User: The target is a phasin protein from Acetobacteraceae.

Target sequence: MSRSPAADLAPLIKLLQAGVPPARAAAEFSRVLAIWTAELKDDGEQLQERLSGLAEQMTTGIEEMHEGIAEASDKGKPTLRRILATHEAVLDEVRKAQGAG

Starting nanobody sequence: EVQVVESGGGLVQPGGSLRLSCAASGFSPSTRLLSMAWYRQAPGNQHERVAIIFSNGITDYPDSVKGRFTISRDNAKNTGYLQMNSLKSEDTAVYYCARKERRRDSPDKYIYWGQGTQVTVSS

This is the structural model for those sequences.
């Protein structure tokens, strides 16, 4: 019937790690959201729990990247900033989904 | 108690390779790994971070080791690694592993250091 939440997120996590353009990562999150919404149509509390877990995980990673950028090499900073921007854009979408419920 | 132990150092010739390990134990299940980093220090020098891996898997390296060193981790074994290739005499140093962790429901962060492992690159 359903895949695990981790399996659903795996493609999104790869896009986040690659720092793809924000619109591409947002589209992948929308796909995950559609899957979770269908699976959990009668269980909005579990849907919100999944979204909250993802938001917390992403918030932690974003905080860590901000700290890491300050210590990164000059050549490494642009890549880390690009990856950070992709993460921030997707977190914005996760937060919008939390507010829609 | 929380313990972080580095191992895998030794004496190697220039051009050689070593794999360092960073084993961790005694951590509460309620904590989570934020990042893991390797630092090195030669006598008379300041600590230099030579690799970091963040909780999301992203890595960063200074130019002095980029392309030669690779940080990785095995979360199931609670162990981190530093693969060092094409070693040079200037890589001679004591290498330290640092783990940064956070309790799940708290802003508190903890950094745990090991005792270090010596790497010596000499003919």
């Amino acid at each position: 019937m359903s895949r695990s939440p981790a399996a659903d997120l795996a493609p999104l996590i790869k896009l986040l790690q690659a720092g793809v353009p924000p619109a591409r990562a947002a589209a992948e999150f929308s796909r995950v959201l559609a899957i979770w919404t269908a699976e959990l149509k009668d269980d909005g509390e579990q849907l919100q729990e999944r979204l909250s877990g993802l938001a917390e995980q992403m918030t932690t990673g974003i905080e860590e990247m901000h700290e890491g950028i300050a210590e990164a090499s000059d050549k490494g900073k642009p890549t880390l900033r690009r990856i950070l921007a992709t993460h921030e854009a997707v977190l914005d979408e996760v937060r919008k989904a939390q507010g829609a419920g | 108690e929380v313990q972080v132990v580095e191992s895998g150092g030794g004496l190697v010739q220039p051009g050689g390779s070593l794999r360092l390990s960073c084993a961790a134990s005694g951590f509460s299940p309620s904590t989570r790994l934020l990042s893991m980093a390797w630092y090195r220090q030669a006598p008379g020098n300041q600590h230099e971070r030579v690799a970091i891996i963040f909780s999301n898997g992203i890595t960063d390296y200074p130019d002095s080791v980029k392309g030669r060193f690779t940080i990785s981790r095995d979360n199931a074994k609670n162990t981190g690694y530093l693969q060092m290739n094409s070693l040079k005499s200037e890589d001679t140093a004591v290498y330290y592993c640092a783990r940064k962790e956070r309790r799940r429901d708290s802003p508190d962060k903890y950094i745990y250091w090991g005792q270090g492992t010596q790497v010596t690159v000499s003919s």

Expert: All structures and binding effects here are computed predictions rather than experimental measurements.

User: Binder Ser55 hydrogen-bonds to target Glu64, Gly57 grazes target Gln17, and Lys100 and Lys109 form salt bridges with target Glu67. Weaker or stronger: the binder with Ser55Ala, Gly57Asn, Lys100Val and Lys109Arg?

Expert: Weaker, by prediction. No reliable binding arrangement emerges. Removing a hydroxyl and a positive charge beside glutamates may hurt, but no mutation can be singled out.

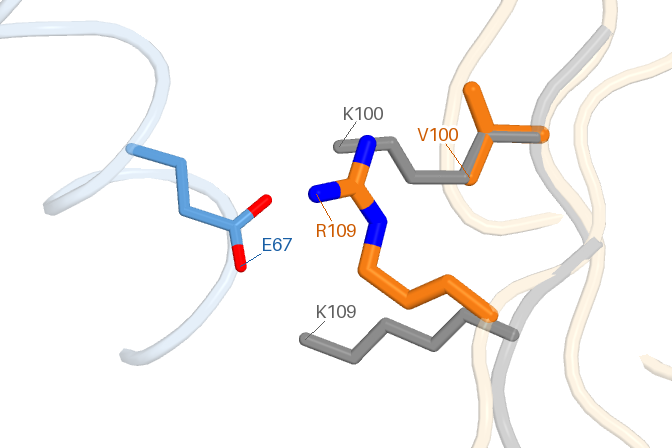
Lys109Arg and Lys100Val are overlaid on the parent's pose near target Glu67, with old side chains gray, new ones orange and target residues blue. Throughout, dashed lines are the polar contacts of just the one model drawn; only those that persist from model to model count as bonds in the text.

User: Binder Ser35 hydrogen-bonds through its backbone to target Glu64, and Asn56 bonds to target Gln17 and His87. Does the mutant with Ser35Gly, Asn56Lys, Gly57Asp and Lys109Arg bind more tightly than the parent sequence?

Expert: No; predicted binding is weaker. Its placement is uncertain, so disruption of Asn56's hydrogen bonds is only one possible cause.

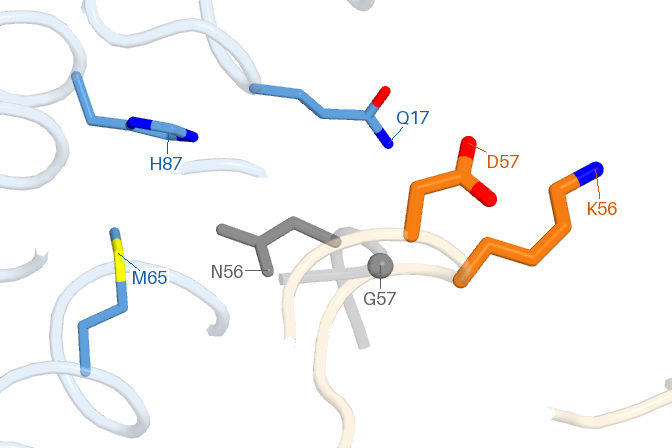
Asn56Lys and Gly57Asp are overlaid on the parent's pose near target Gln17, Met65 and His87.

User: Binder Leu33, in CDR1, has no stable target contact. Rate Leu33Tyr as positive, negative or null for affinity.

Expert: Strongly positive, the predictions say, and this becomes the parent sequence. Tyr33 makes no stable contact either, but the binder's framework Tyr39 now rests against target Glu71, suggesting an indirect effect on how the nanobody sits.

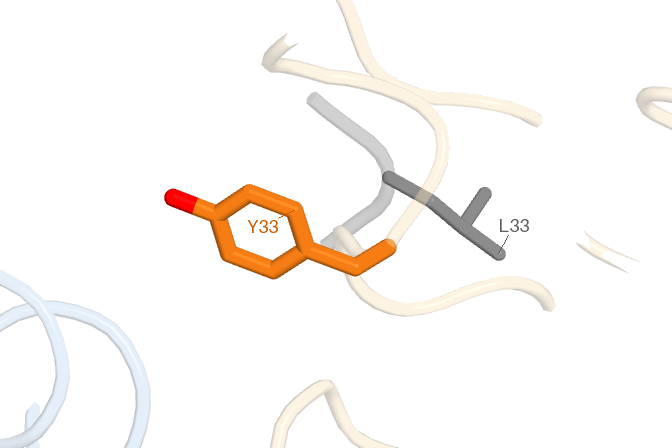
Leu33Tyr is shown with no target residue close enough to draw.

User: Binder Glu101, in CDR3, also lacks a lasting contact. Imagine a mutant differing from the parent sequence only by Glu101Arg. How would its affinity compare?

Expert: Much lower affinity is predicted. Arg101 finds no partner, while binder Ser35 and Tyr39 lose their packing against target Glu64 and Glu71, respectively. The charge reversal may disturb the binder's own loops.

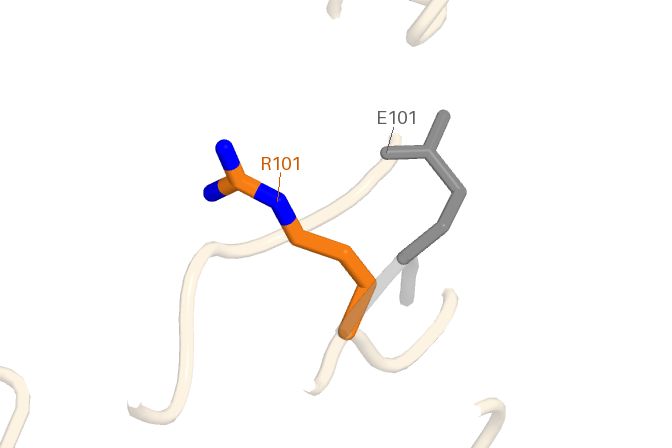
Glu101Arg appears without nearby target residues.

User: Binder Ser35, in CDR1, both bonds to and lies against target Glu64. Does Ser35Ala improve complementarity at the interface?

Expert: Yes, modelled binding improves, and the mutation is kept. Ala35 retains both the backbone hydrogen bond and the packing, so the contacts don't explain the gain. The hydroxyl appears dispensable.

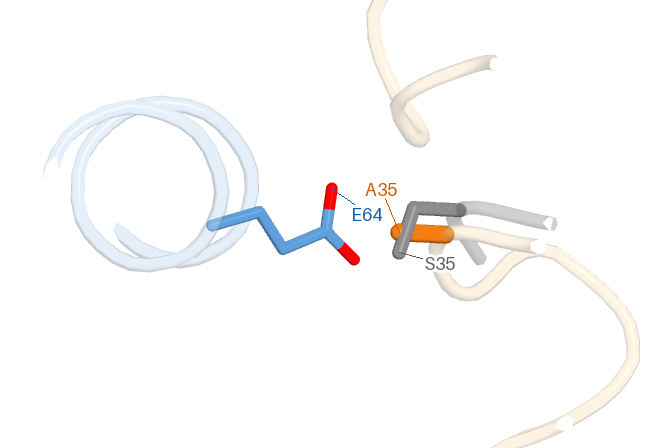
Ser35Ala is shown beside target Glu64.

User: Binder Leu34 lightly brushes target Thr60 and Glu64. Weaker or stronger with Leu34Pro?

Expert: Much weaker, as computed. Pro34 brushes only Glu64. Proline restricts the backbone and removes its amide hydrogen, which may distort CDR1.

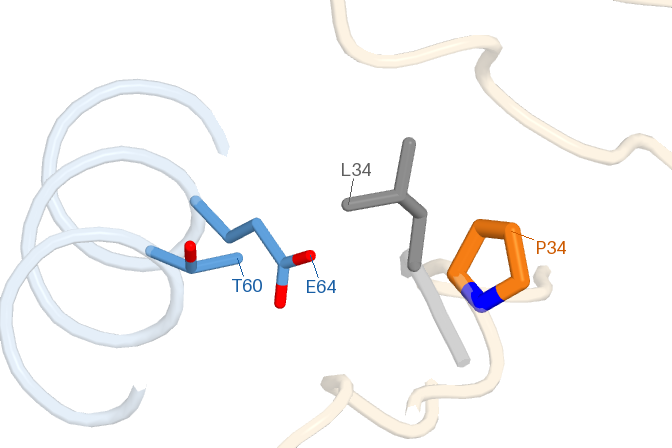
Leu34Pro is shown with target Thr60 and Glu64.

User: Binder Ser30 and Tyr33 have no steady partners, Ala35 meets target Glu64, and Asn56 bonds to target Gln17 and His87. Does combining Ser30Asn, Tyr33Pro, Ala35Ser and Asn56Met tighten binding?

Expert: No; predicted binding is far weaker. Binder Ser35 keeps its backbone bond but not the packing, and Met56 trades the His87 hydrogen bond for packing against target Gly61 and His87. Undoing two earlier gains probably contributes, though the effects aren't separated.

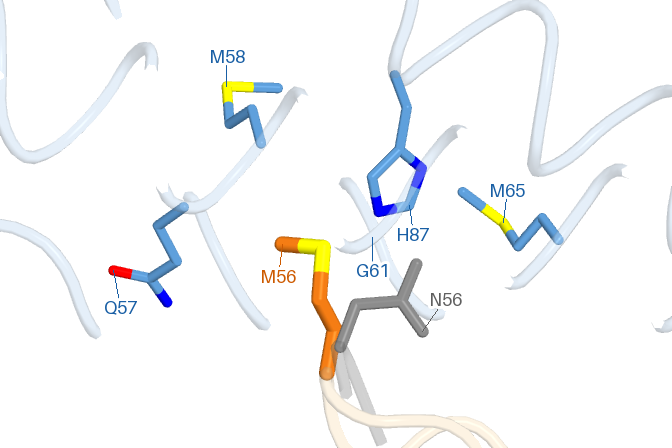
Asn56Met is shown among target Gln57, Gly61, Met65 and His87.

User: Binder Ile58 lies against target Gln17 and Ile83, near the hydrogen-bonded Asn56, while Leu34 and Gly57 only skim the target. How do Leu34Ile, Asn56Leu, Gly57Lys and Ile58Leu rate together: positive, negative or null?

Expert: Strongly negative, by prediction. The mutant has no dependable pose. Changing three consecutive CDR2 residues may spoil that loop's fit.

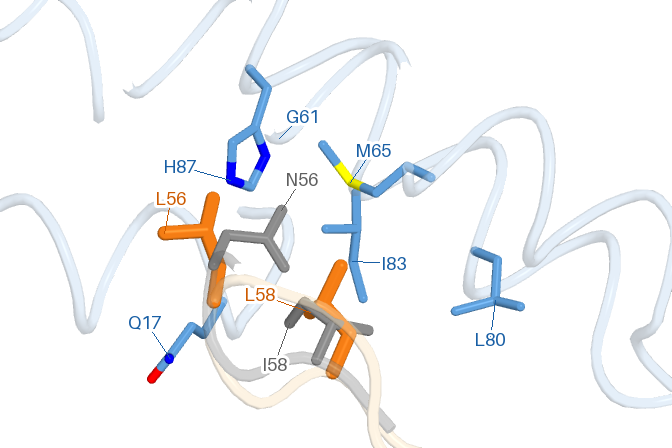
Ile58Leu and Asn56Leu are shown with target Gln17, Met65, Ile83 and His87.

User: Imagine only Asn56Leu, replacing the binder residue that bonds to target Gln17 and His87. How would affinity compare?

Expert: Expected affinity is much lower. Leu56 keeps the backbone bond to Gln17 and touches target Gln57, but its side chain cannot hydrogen-bond to His87. In this parent sequence, that loss seems to outweigh even a new salt bridge from binder Lys109 to target Glu63.

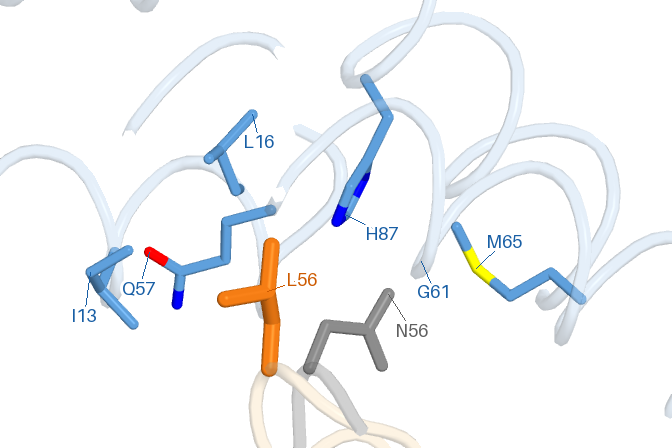
Asn56Leu is shown among target Ile13, Leu16, Gln57 and His87.

User: Binder Asp108, in CDR3, makes no consistent target contact. Does Asp108Ser improve the fit?

Expert: No, predicted binding is about the same, and the parent sequence stays. Ser108 also lacks a partner, so this charge probably matters little.

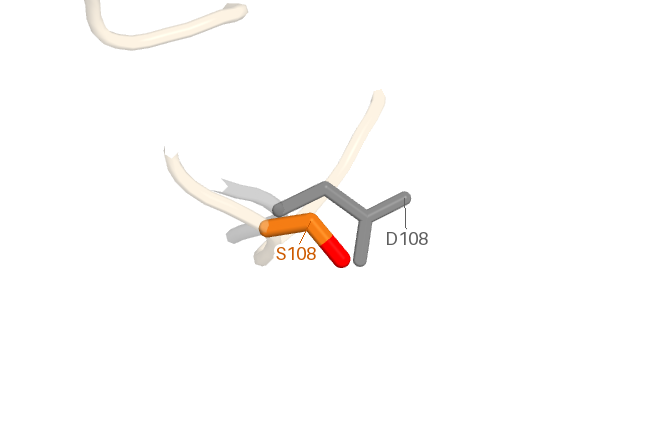
Asp108Ser appears without nearby target residues.

User: Weaker or stronger with Asn56Glu, at the binder position that bonds to target Gln17 and His87?

Expert: Far weaker in the predictions, with no well-defined pose. A longer, negatively charged side chain may be hard to accommodate against this acidic target surface.

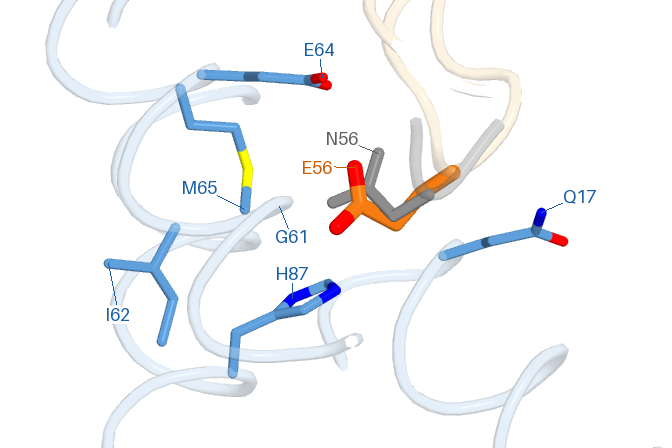
Asn56Glu is shown with target Gln17, Glu64, Met65 and His87.

User: Binder Ile111, in CDR3, has no lasting hold on the target. Does the Ile111Gly mutant bind more tightly?

Expert: No, computed binding is essentially unchanged, and the mutation is not kept. Gly111 has no partner either, suggesting that the side chain contributes little.

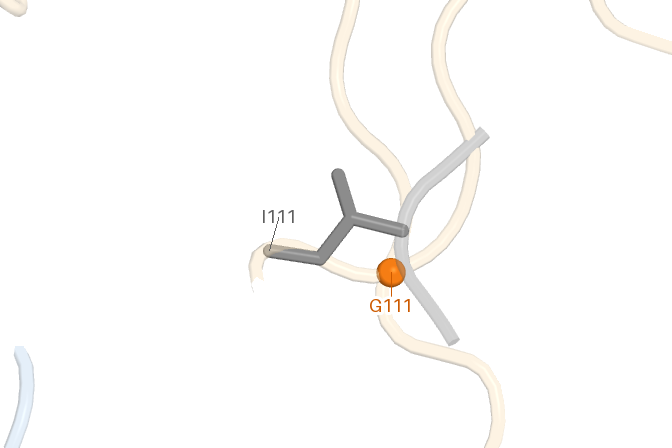
Ile111Gly appears without nearby target residues.

User: Binder Asn56 bonds to target Gln17 and His87, Gly57 grazes that glutamine, and Asp108 and Tyr110 lack steady contacts. Rate Asn56Leu, Gly57Asn, Asp108Ser and Tyr110Arg together.

Expert: Positive, by prediction, and all four enter the parent sequence. The pose shifts, and Leu56 nestles against target Ile13, Leu54 and Gln57, a largely hydrophobic patch suited to leucine. Binder Tyr33 gains packing with target Gln57, and binder Leu34 with target Glu64. The other three new residues make little or no contact.

Alone, Asn56Leu is predicted to be very harmful and Asp108Ser neutral, so Gly57Asn, Tyr110Arg or the combination presumably lets leucine settle differently.

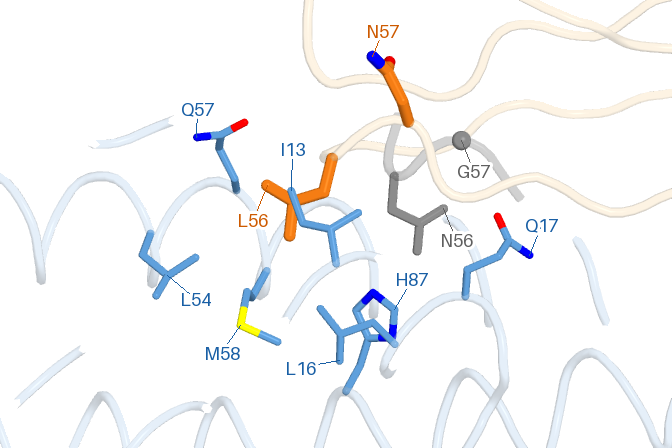
Asn56Leu and Gly57Asn are shown with target Ile13, Gln17, Leu54 and Gln57.

User: Binder Leu34 now leans on target Glu64. Imagine changing only that residue, with Leu34Tyr. How would affinity compare?

Expert: Modelled affinity is much lower, and no convincing complex forms. The aromatic ring may be too bulky here.

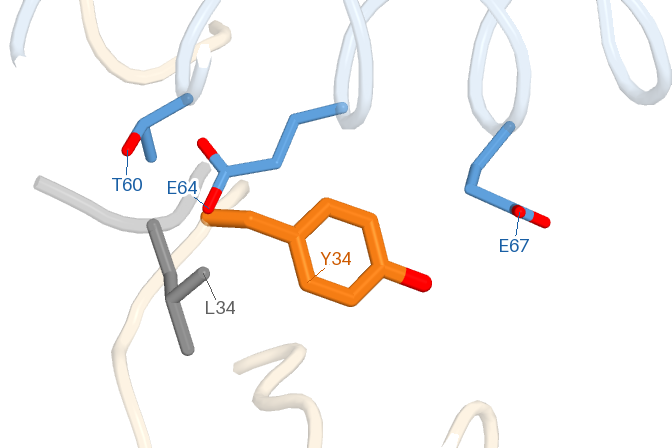
Leu34Tyr is shown with target Thr60, Glu64 and Glu67.

User: Binder Ser55 hydrogen-bonds to the backbone of target Gln57 and Gly61 and packs against the former. Does Ser55Gln improve complementarity?

Expert: No, predicted binding worsens sharply. Gln55 keeps only the Gln57 hydrogen bond and rests against Gly61, while binder Leu56 loses its packing with target Leu54 and Gln57. The longer side chain probably displaces CDR2.

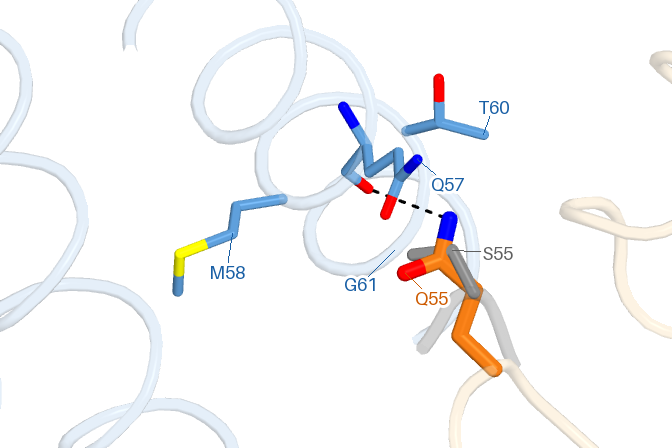
Ser55Gln is shown with target Gln57, Met58, Thr60 and Gly61.

User: Weaker or stronger with Ser55Arg, replacing that same binder serine against the target's backbone?

Expert: Much weaker, as predicted, with no trustworthy pose. Together with the glutamine result, this suggests that only a small side chain fits so near the helix.

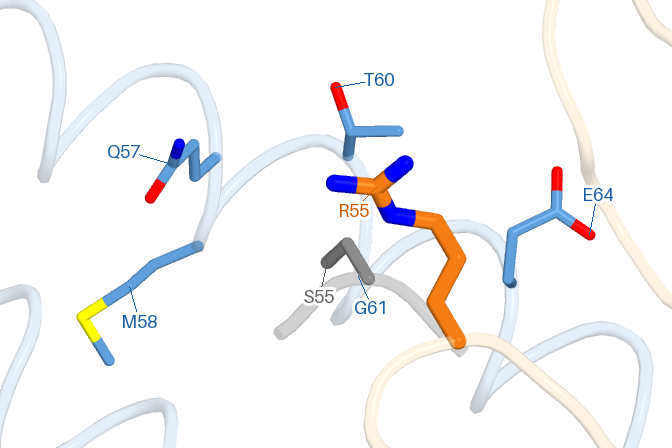
Ser55Arg is shown with target Gln57, Gly61 and Glu64.

User: Binder Phe54, in CDR2, sits against target Glu64, Met65 and Leu80. Is Phe54Met positive, negative or null?

Expert: Strongly negative for computed affinity. Met54 keeps the first two contacts but misses Leu80, and binder Tyr33, Leu34 and Ser55 lose packing. The broad, rigid ring likely anchors the pose better than a flexible chain.

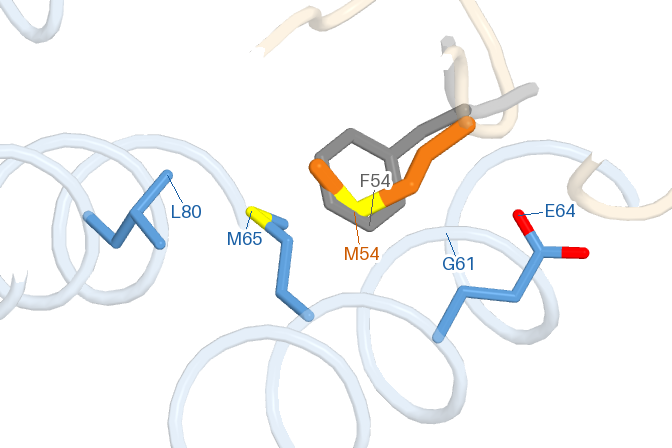
Phe54Met is shown with target Gly61, Glu64, Met65 and Leu80.

User: Binder Tyr33 now lies across target Glu56, Gln57 and Thr60. How would a mutant differing only by Tyr33Phe compare?

Expert: Its predicted affinity is much lower. Phe33 merely grazes Thr60, binder Ala35 loses its bond to target Glu64, and binder Leu56 leaves target Leu54. The hydroxyl seems to help seat the ring, although no hydrogen bond to the target explains why.

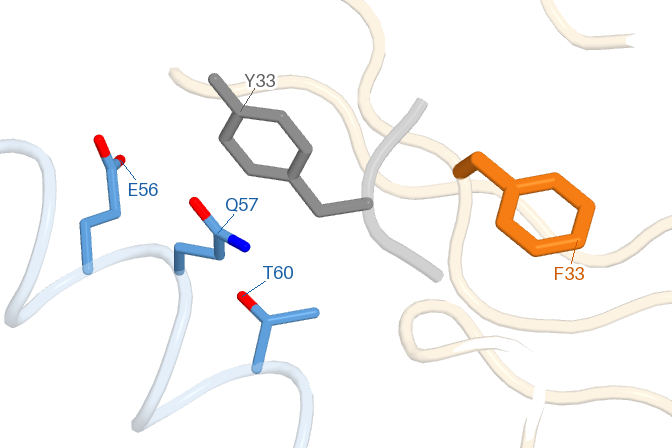
Tyr33Phe is shown with target Glu56, Gln57 and Thr60.

User: Does Tyr33Lys improve the binder's fit to that same target patch?

Expert: No, modelled binding worsens greatly. Lys33 makes no stable contact, even with acidic target Glu56, and binder Leu34, Ser55 and Leu56 each lose some packing. Positive charge apparently cannot replace tyrosine's shape and polarity.

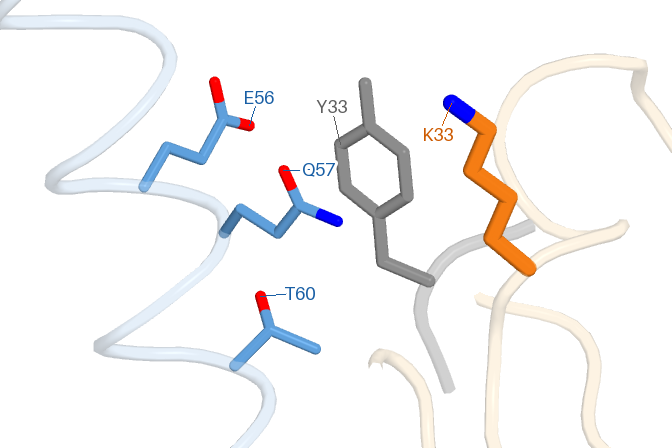
Tyr33Lys is shown with target Glu56, Gln57 and Thr60.

User: Which design comes out best overall?

Expert: The one carrying Leu33Tyr, Ser35Ala, Asn56Leu, Gly57Asn, Asp108Ser and Tyr110Arg, predicted to bind far better than the start.

Final sequence: EVQVVESGGGLVQPGGSLRLSCAASGFSPSTRYLAMAWYRQAPGNQHERVAIIFSLNITDYPDSVKGRFTISRDNAKNTGYLQMNSLKSEDTAVYYCARKERRRDSPSKRIYWGQGTQVTVSS

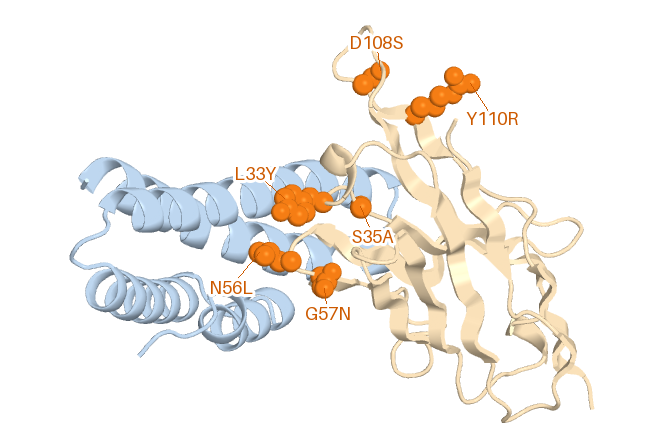
The final complex shows the target in pale blue and the binder in pale orange, with side chains that differ from the start as orange spheres.

User: What does this target want from a binder?

Expert: The predictions favor close packing of CDR1 and CDR2 against its helices. On the binder, that means tyrosine at 33, leucine at 34, alanine at 35, phenylalanine at 54 and a small hydrogen-bonding serine at 55. Leucine at 56 is favored only with its accompanying mutations; otherwise asparagine fares better.

Binder Ile58, Thr59 and Asp60 extend the modelled interface. Binder Lys100 and Lys109 pair with the target's cluster of Glu63, Glu64 and Glu67, while framework Tyr39 and Arg49 engage target Glu71, though none of these positions is tested alone.

The predictions argue against long side chains at binder position 55, proline or tyrosine at 34, glutamate at 56, methionine at 54 and phenylalanine at 33. They also discourage adding positive charge indiscriminately: despite the acidic target, lysine at 33 and arginine at 55 or 101 all fare poorly.